The binder covers a run of β-strands and short connecting loops on a polymer-forming cytoskeletal protein from Gammaproteobacteria. This surface offers backbone groups for hydrogen bonding, hydrophobic side chains and several glutamates.

Target sequence: MLGSKKSAFNVSGGTTLISTDAVIVGDIHFSGNLDIEGLVQGNIVAQPGKDALVRVVGKGRVEGEIHAPGVIINGTVQGDVHSSKHLELAPKGRVQGNVFYALVEMAAGSEVNGSLTHIVVADPATQKMPDPGAEVVEAGKKAKPAAAFPADRPAKDQPAKVD

Starting minibinder, 86 residues: MNLRIRLYEDAEDYRFRLIPEDGRLRLALDVLFEDEDGEIEPYTIYVDLEPDEDGRPQEVEIGGFLFRAIVISPNTAANVRVLRLR

Predicted complex (target, then binder):
């Protein structure tokens, strides 16, 4: 289940397991893989400059903030989540707080009660798409299959809600 | 909402992504599309999400799934839900 689909984020290194039988009070600083099946009351912080992936799985619960490049949530987080590379919200994932992500994948069943904000992390090259040298800009804006949804009207100033 | 795209099986493989692009927040979903000849091809659907003037939630129904969120700006959504309608 965990990360079994196509876009799973993987990190080399050892694995630290906080089992269902554990309650941690305090902050955890880690690298490599951290699997949380128990309760952590504190912040989870990846070591700077190191590959890190934290997974909240099973009945895992975090009451505090998560700061890591890779984050998979298939349990409960009460606090903010800062994922600088890859965030996955799996079917049992619940976040009560604000989420900051570089790339997010959300499975059916997941919920975020709070904001989900995209951040740009150390990648100034990708922000300059509108290069001045694009001679022929077809504005592939009609990159169609944009809507299996029949919404293709330029509704402006309309209270017309998306269904 | 009528959805003519057919989703085959394996709903566990469906992942919704939120991607800011062209000054808008885009919802992306990989699906299977059946053409007129019955051939099935992988495909990615992009739906532009727009902030509502009154802060109302946006809902997008695709292939038995419902994505719901309050779109605040081109890089921020709030109270995101992804639901299976079946």
């Amino acid at each position: 289940m965990l990360g079994s689909k196509k876009s799973a984020f993987n990190v080399s290194g050892g694995t630290t397991l906080i089992s269902t039988d554990a309650v941690i009070v305090g902050d955890i600083h880690f690298s490599g893989n951290l699997d949380i099946e128990g309760l952590v009351q504190g912040n989870i912080v990846a070591q700077p400059g190191k590959d890190a992936l934290v997974r909240v799985v099973g009945k895992g619960r975090v009451e505090g903030e998560i700061h890591a490049p890779g984050v998979i949530i298939n349990g409960t987080v009460q606090g903010d989540v800062h994922s600088s590379k890859h965030l996955e919200l799996a079917p049992k994932g619940r976040v009560q707080g604000n989420v900051f992500y570089a790339l997010v994948e959300m499975a059916a069943g997941s919920e975020v009660n709070g904001s989900l904000t995209h951040i740009v992390v150390a990648d100034p090259a990708t922000q300059k798409m509108p290069d001045p040298g694009a001679e022929v800009v077809e504005a592939g804006k009609k990159a169609k299959p944009a809507a299996a949804f029949p919404a293709d009207r330029p509704a402006k100033d309309q209270p017309a809600k998306v269904d | 909402m009528n959805l003519r795209i057919r989703l085959y099986e394996d709903a566990e493989d469906y992942r919704f992504r939120l991607i800011p692009e062209d000054g808008r927040l885009r919802l992306a979903l990989d699906v299977l599309f059946e053409d007129e000849d019955g051939e099935i091809e992988p495909y990615t659907i992009y739906v532009d999400l727009e902030p509502d003037e009154d802060g109302r939630p946006q809902e997008v129904e695709i292939g038995g799934f419902l994505f719901r969120a309050i779109v605040i700006s081109p890089n921020t959504a709030a109270n995101v839900r992804v639901l299976r309608l079946r």

Binder residues 75–82 run along target residues 107–118, pairing backbone to backbone, while binder residues 15–20 meet target E88, Y101, E105, M106 and their neighbours. Every structure and effect reported here is a computational prediction, not a measurement. The starting design serves as the first lead.

## Variant 1

R17V, Y43W and V82I vs. the current lead: predicted binding is much weaker. Binder V17 still rests against target E105, but without a complementary charge. Binder W43 lies on target K144, where the tyrosine only grazed P145. Binder I82 keeps the valine's contacts and adds target M106. The binder shifts, and its L18 loses both M106 and a hydrogen bond to target Y101. Crowding around M106 is possible, but no mutation is tested alone.

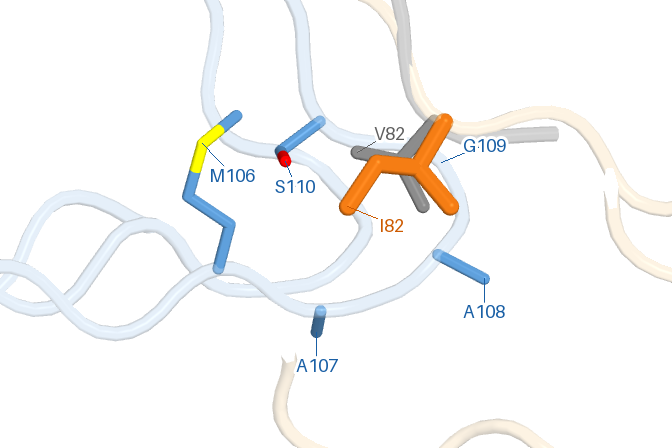
V82I with the old binder laid onto the new pose, showing the old side chain in gray, the new one in orange and target M106 through S110 in blue. Each close-up shows one of several predicted models, with close polar atoms joined by dashes; the text goes by what most predictions agree on, which may be fewer bonds.

## Variant 2

Against the current lead, the M1G, A77V and R81S variant ties on predicted affinity. Binder G1 leaves target P150, and V77 keeps the backbone pairing with target L116. The short S81 gives up the arginine's hydrogen bonds to target V112 and N113. As the binder moves, its L18 trades target L116 for V104 and loses the Y101 bond. These losses appear tolerable or offset, and the lead is unchanged.

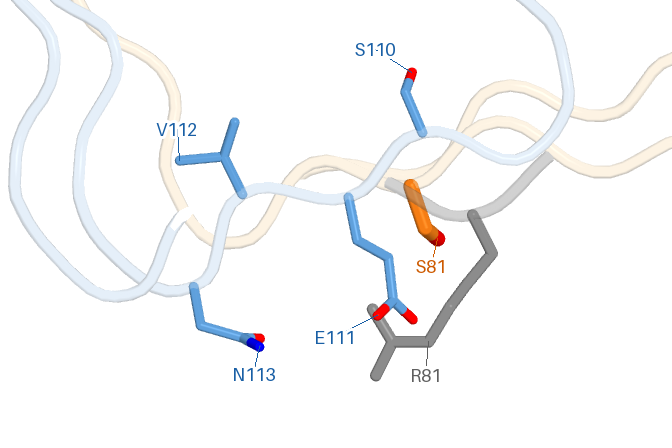
R81S beside target S110, E111, V112 and N113.

## Variant 3

Consider F16E with P20K. Relative to the current lead, predicted affinity is sharply lowered. Both sit in binder strand 2, where F16 pairs with and covers target M106, and P20 touches target H118. The variant cannot be placed reliably, so its contacts are unknown. A carboxylate seems a poor partner for methionine, though P20K may share the cost.

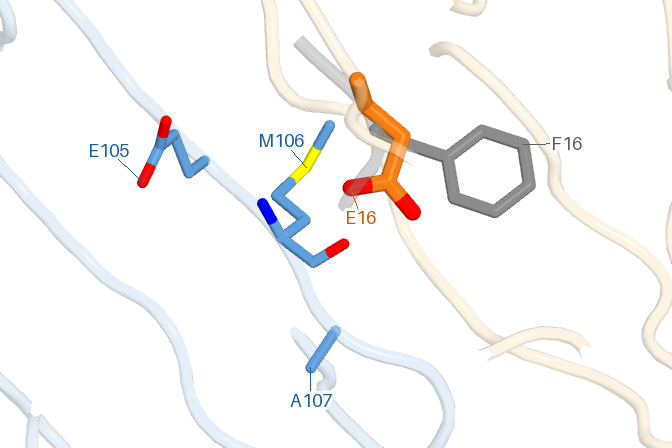
F16E laid onto the earlier pose, near target E105, M106 and A107.

## Variant 4

Predicted binding after E12L, D13T and Y46I is far worse than that of the current lead. The binder's acidic loop residues meet lysines in the lead: E12 forms a salt bridge with target K5, and D13 touches K5 and K6. Their neutral replacements disengage. Binder I46 finds new backbone pairing with target E135 and V137, while binder R15 loses its salt bridge to target E88. The new pairing apparently fails to compensate.

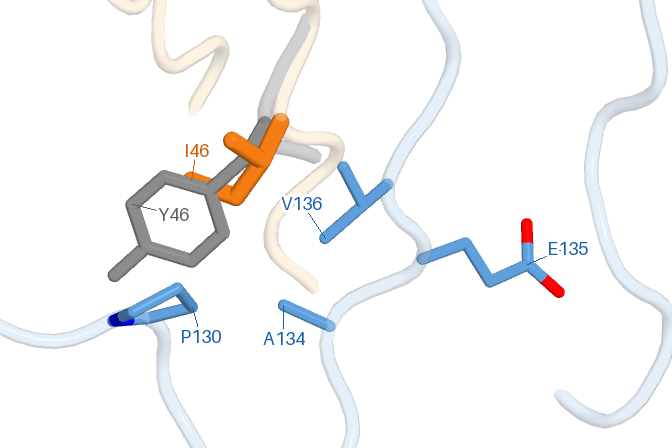
Y46I with target P130, A134, E135 and V136, the old binder laid onto the new pose.

## Variant 5

M1I, I45W and E50F vs. the current lead: much weaker in the prediction. In the lead, binder M1 rests on target P150, I45 skims target P145, and E50 has no lasting partner. No dependable complex emerges, and these sparse contacts do not explain why. The added aromatic bulk might disturb the binder itself.

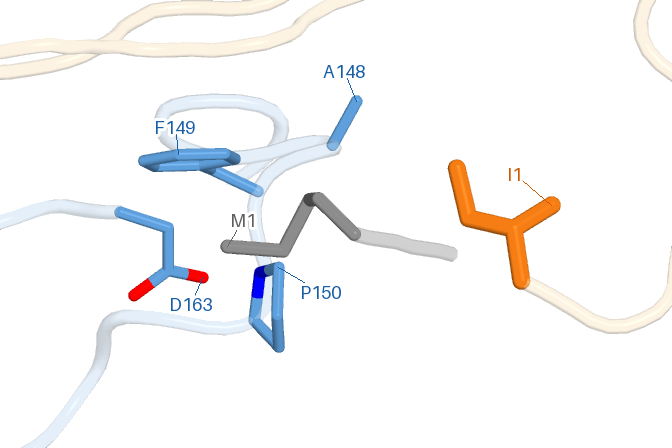
M1I laid onto the earlier pose, near target A148, F149, P150 and D163.

## Variant 6

Against the current lead, the E53N and V80D variant loses heavily on predicted affinity. Binder E53 lies in a loop with no stable target contact. V80, in strand 8, pairs with the backbone of target V112 and sets its side chain against L116. The new binding mode is uncertain, but a charge in that hydrophobic spot is the likelier problem.

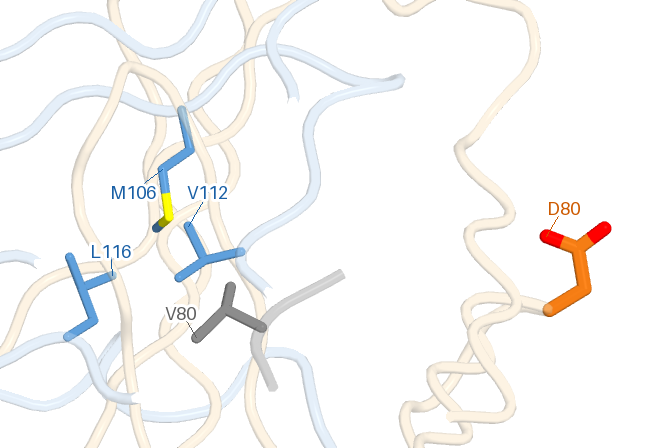
V80D laid onto the earlier pose, among target M106, V112 and L116.

## Variant 7

Consider E59K with N75T. Computed affinity falls far below that of the current lead. Binder E59 has no regular target partner, whereas N75 holds the backbone of target H118 through both its main chain and its side chain. Threonine may not reproduce the amide's reach. With no trustworthy structure, the charge reversal at 59 cannot be excluded as the cause.

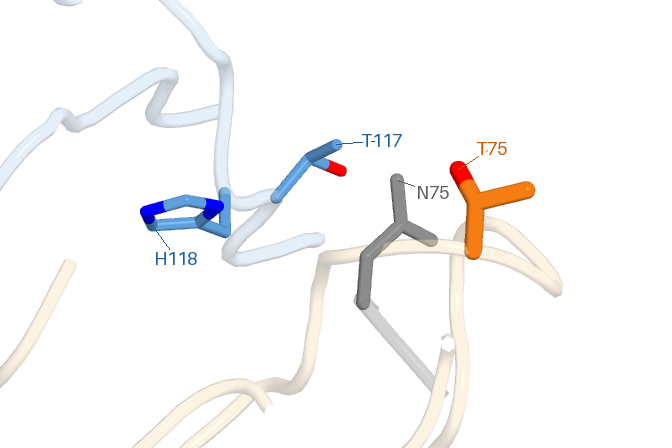
N75T laid onto the earlier pose, beside target T117 and H118.

## Variant 8

Binding after M1Q and Y14S is predicted to be much worse than that of the current lead. Binder M1 meets target P150 in the lead, and Y14 only brushes target M106 and A107. The variant's placement is unresolved. Since variant 2 tolerates losing the methionine, suspicion falls on Y14S, which may loosen the loop leading into strand 2.

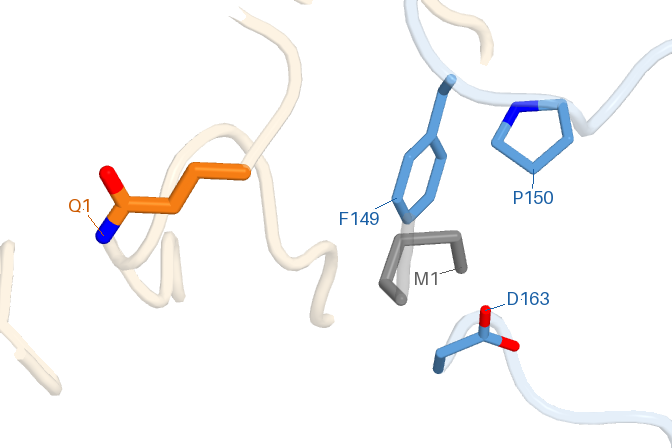
M1Q laid onto the earlier pose, near target F149, P150 and D163.

## Variant 9

R56L and V80A vs. the current lead: far weaker, as modelled. Binder R56 has no persistent target contact. Alanine at 80 could still pair with target V112, but offers less surface to L116. No reliable arrangement confirms this, yet together with variant 6 it suggests that position 80 needs hydrophobic bulk.

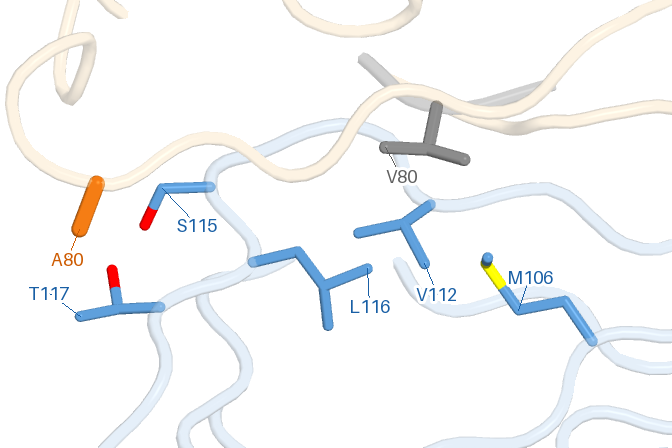
V80A laid onto the earlier pose, with target M106, V112 and L116.

## Variant 10

Against the current lead, the F16H, L18V and V60Y variant loses badly on computed affinity. Binder F16 and L18 both cover target M106 in the lead, and L18 also reaches target L116. Histidine is more polar and valine shorter, so this hydrophobic cover probably thins. The complex is poorly defined, and V60Y, at a position with no stable target contact, may also contribute.

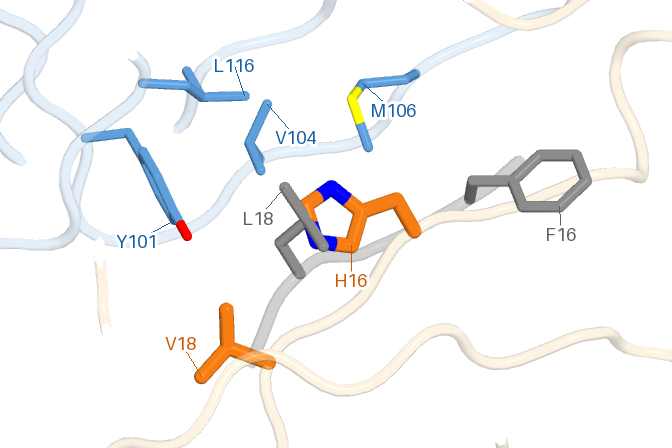
L18V and F16H laid onto the earlier pose, with target Y101, V104, M106 and L116.

## Variant 11

Consider Y46W, D52E and T76L. Relative to the current lead, expected affinity is greatly lowered. Binder T76, in strand 7, touches and hydrogen bonds to target T117, and leucine has no hydroxyl to offer. Binder Y46 only grazes target A146, and D52 has no settled partner. T76L is thus a plausible cause, though the variant yields no convincing complex to check.

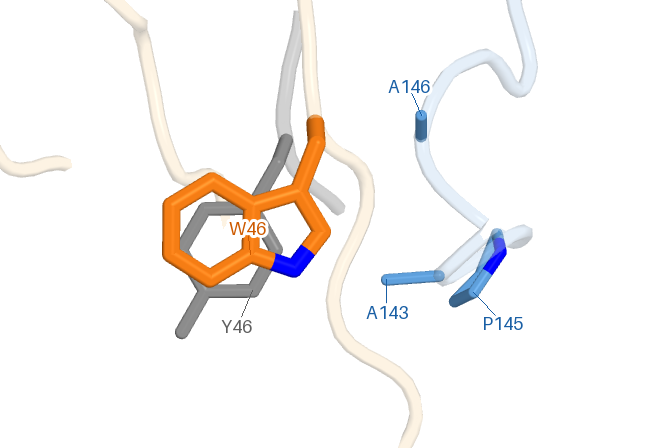
Y46W laid onto the earlier pose, near target A143, P145 and A146.

## Variant 12

Modelled binding after R15K and R81A is far worse than that of the current lead. Binder R15 bridges to target E88 and lies across E105 and A107. Lysine keeps the charge but lacks the flat guanidinium group. Alanine at 81 removes the side chain that reaches target E111, V112 and N113. The new contacts are undetermined, but the tolerance of R81S in variant 2 points tentatively to R15K.

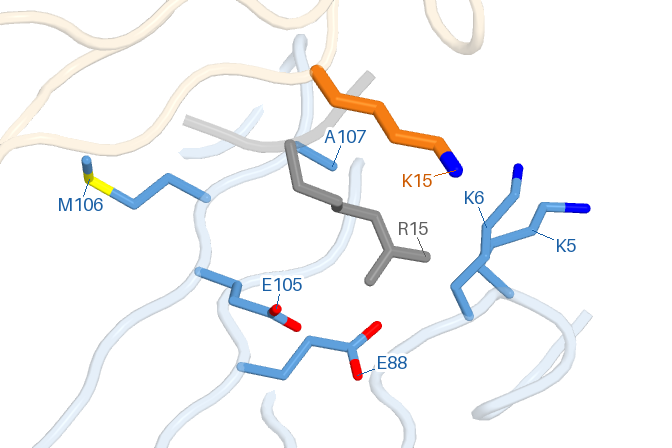
R15K laid onto the earlier pose, with target K5, K6, E88 and E105 through A107.

## Variant 13

R4D, A77V and L83R vs. the current lead: predicted binding is stronger. Binder V77 keeps its backbone bond to target L116 and now also nestles against that leucine. R83 makes light contact with target A108 and G109, while position 4 stays unengaged. The binder shifts and its L18 loses the bond to target Y101, which therefore looks dispensable.

Extra hydrophobic packing may help, but A77V also appears in the tie of variant 2, so it cannot take sole credit. All three mutations carry forward as the current lead.

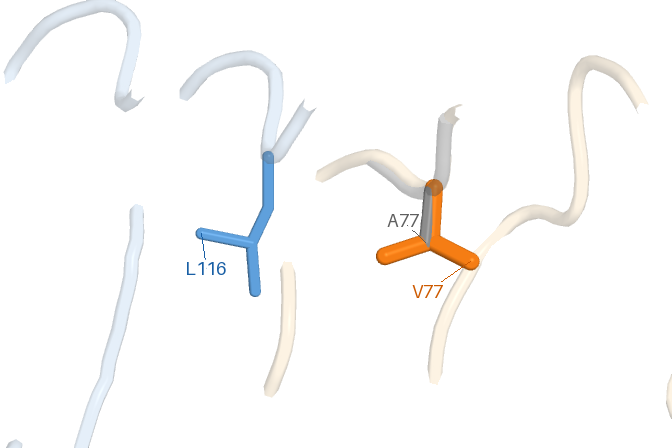
A77V beside target L116, the old binder laid onto the new pose.

## Variant 14

Against the current lead, the Y43R and V82I variant ties on computed affinity. Binder Y43 rests on target F149 in this lead, and arginine drops that contact. Binder I82 gains target M106 but loses A107 and the backbone bond to S110. Binder R15 also lets go of target E88 and A107, and binder F67 leaves M106. The contacts do not explain why this costs so little. Neither mutation is kept.

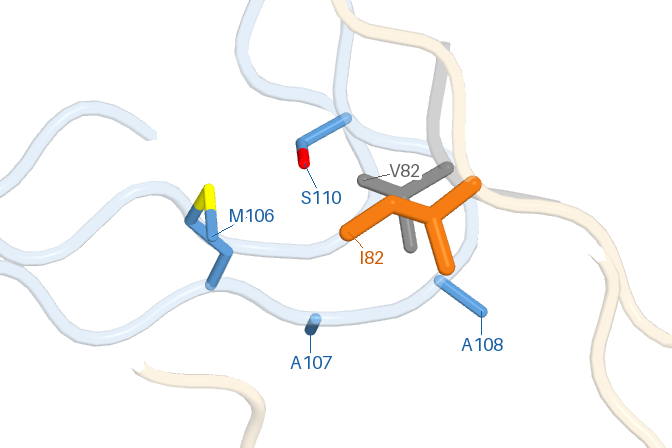
V82I with target M106, A107, A108 and S110, the old binder laid onto the new pose.

## Variant 15

Consider D37N with F65N. Relative to the current lead, predicted affinity is raised. Binder loop position 37 has no lasting target contact before or after. In strand 6, F65 leans on target A108, and the smaller, polar asparagine gives that up. Removing the ring may let the binder settle better, or removing a negative charge may help, but no new contact accounts for the gain. Both mutations join the current lead.

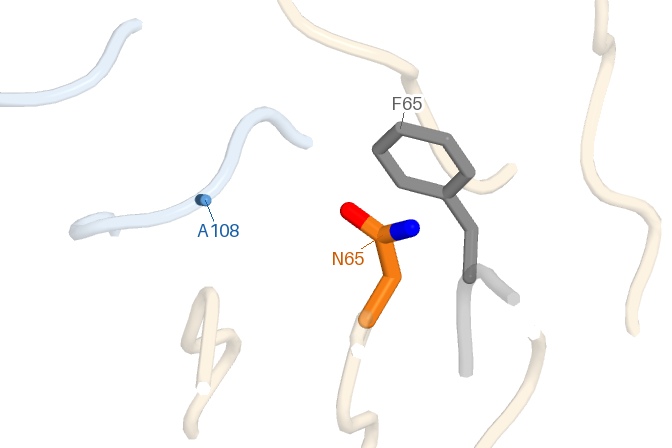
F65N beside target A108.

## Variant 16

Predicted binding after N2F and V82I is worse than that of the current lead. Neither residue at binder position 2 engages the target steadily. I82 again reaches target M106, and binder F67 again leaves it. Binder R15 loses target A107 and L18 loses target Y101, although N75 gains a hydrogen bond to target H118. The extra methyl group may displace neighbours around M106, at a cost that depends on the accompanying mutations. The lead stands.

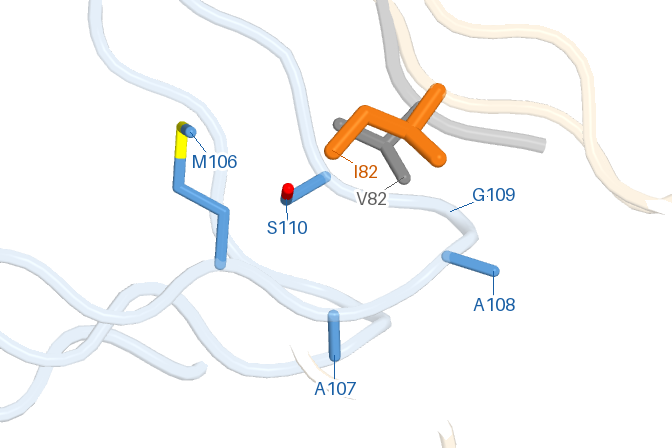
V82I with target M106 through S110, the old binder laid onto the new pose.

## Final design

The best predicted binder is variant 15, which carries R4D, D37N, F65N, A77V and L83R.

Final sequence: MNLDIRLYEDAEDYRFRLIPEDGRLRLALDVLFEDENGEIEPYTIYVDLEPDEDGRPQEVEIGGNLFRAIVISPNTVANVRVRRLR

It is expected to bind more strongly than the start, and its interface is modelled with confidence. Binder R15 forms salt bridges with target E88 and E105, and binder R81 and R83 both do so with target E111. Binder D30 sits close to target E105, a possible repulsion that no variant tests.

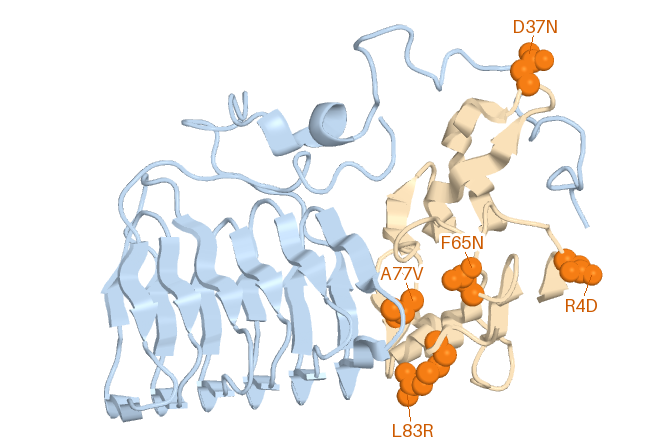
The final complex, with the target in pale blue, the binder in pale orange and side chains that differ from the start as orange spheres.

## What this target wants

The predictions favor a binder that pairs with the target's backbone, through binder residues 75–82 along target G109–H118 and through binder F16 at target M106. Side-chain preferences are inferences, since every variant combines mutations.

Over target M106 and L116, they favor hydrophobic residues: binder F16, L18, F67 and V80, with valine also accepted at 77. At 82, valine is the safer choice, as no isoleucine variant improves on its lead. Beside this patch, they favor the hydrogen bonding of binder N75 and T76 toward target H118 and T117, and arginine at 15 facing target E88 and E105. Arginines at 81 and 83 suit target E111, although R81 appears replaceable in at least one setting. Position 65 does not need an aromatic ring.

The changes to avoid are charged or smaller residues at binder positions 16, 18 and 80, and loss of the native hydrogen bonding at 75 and 76. Altering the loop at 12–15 also looks risky, since every variant that does so has much weaker predicted binding.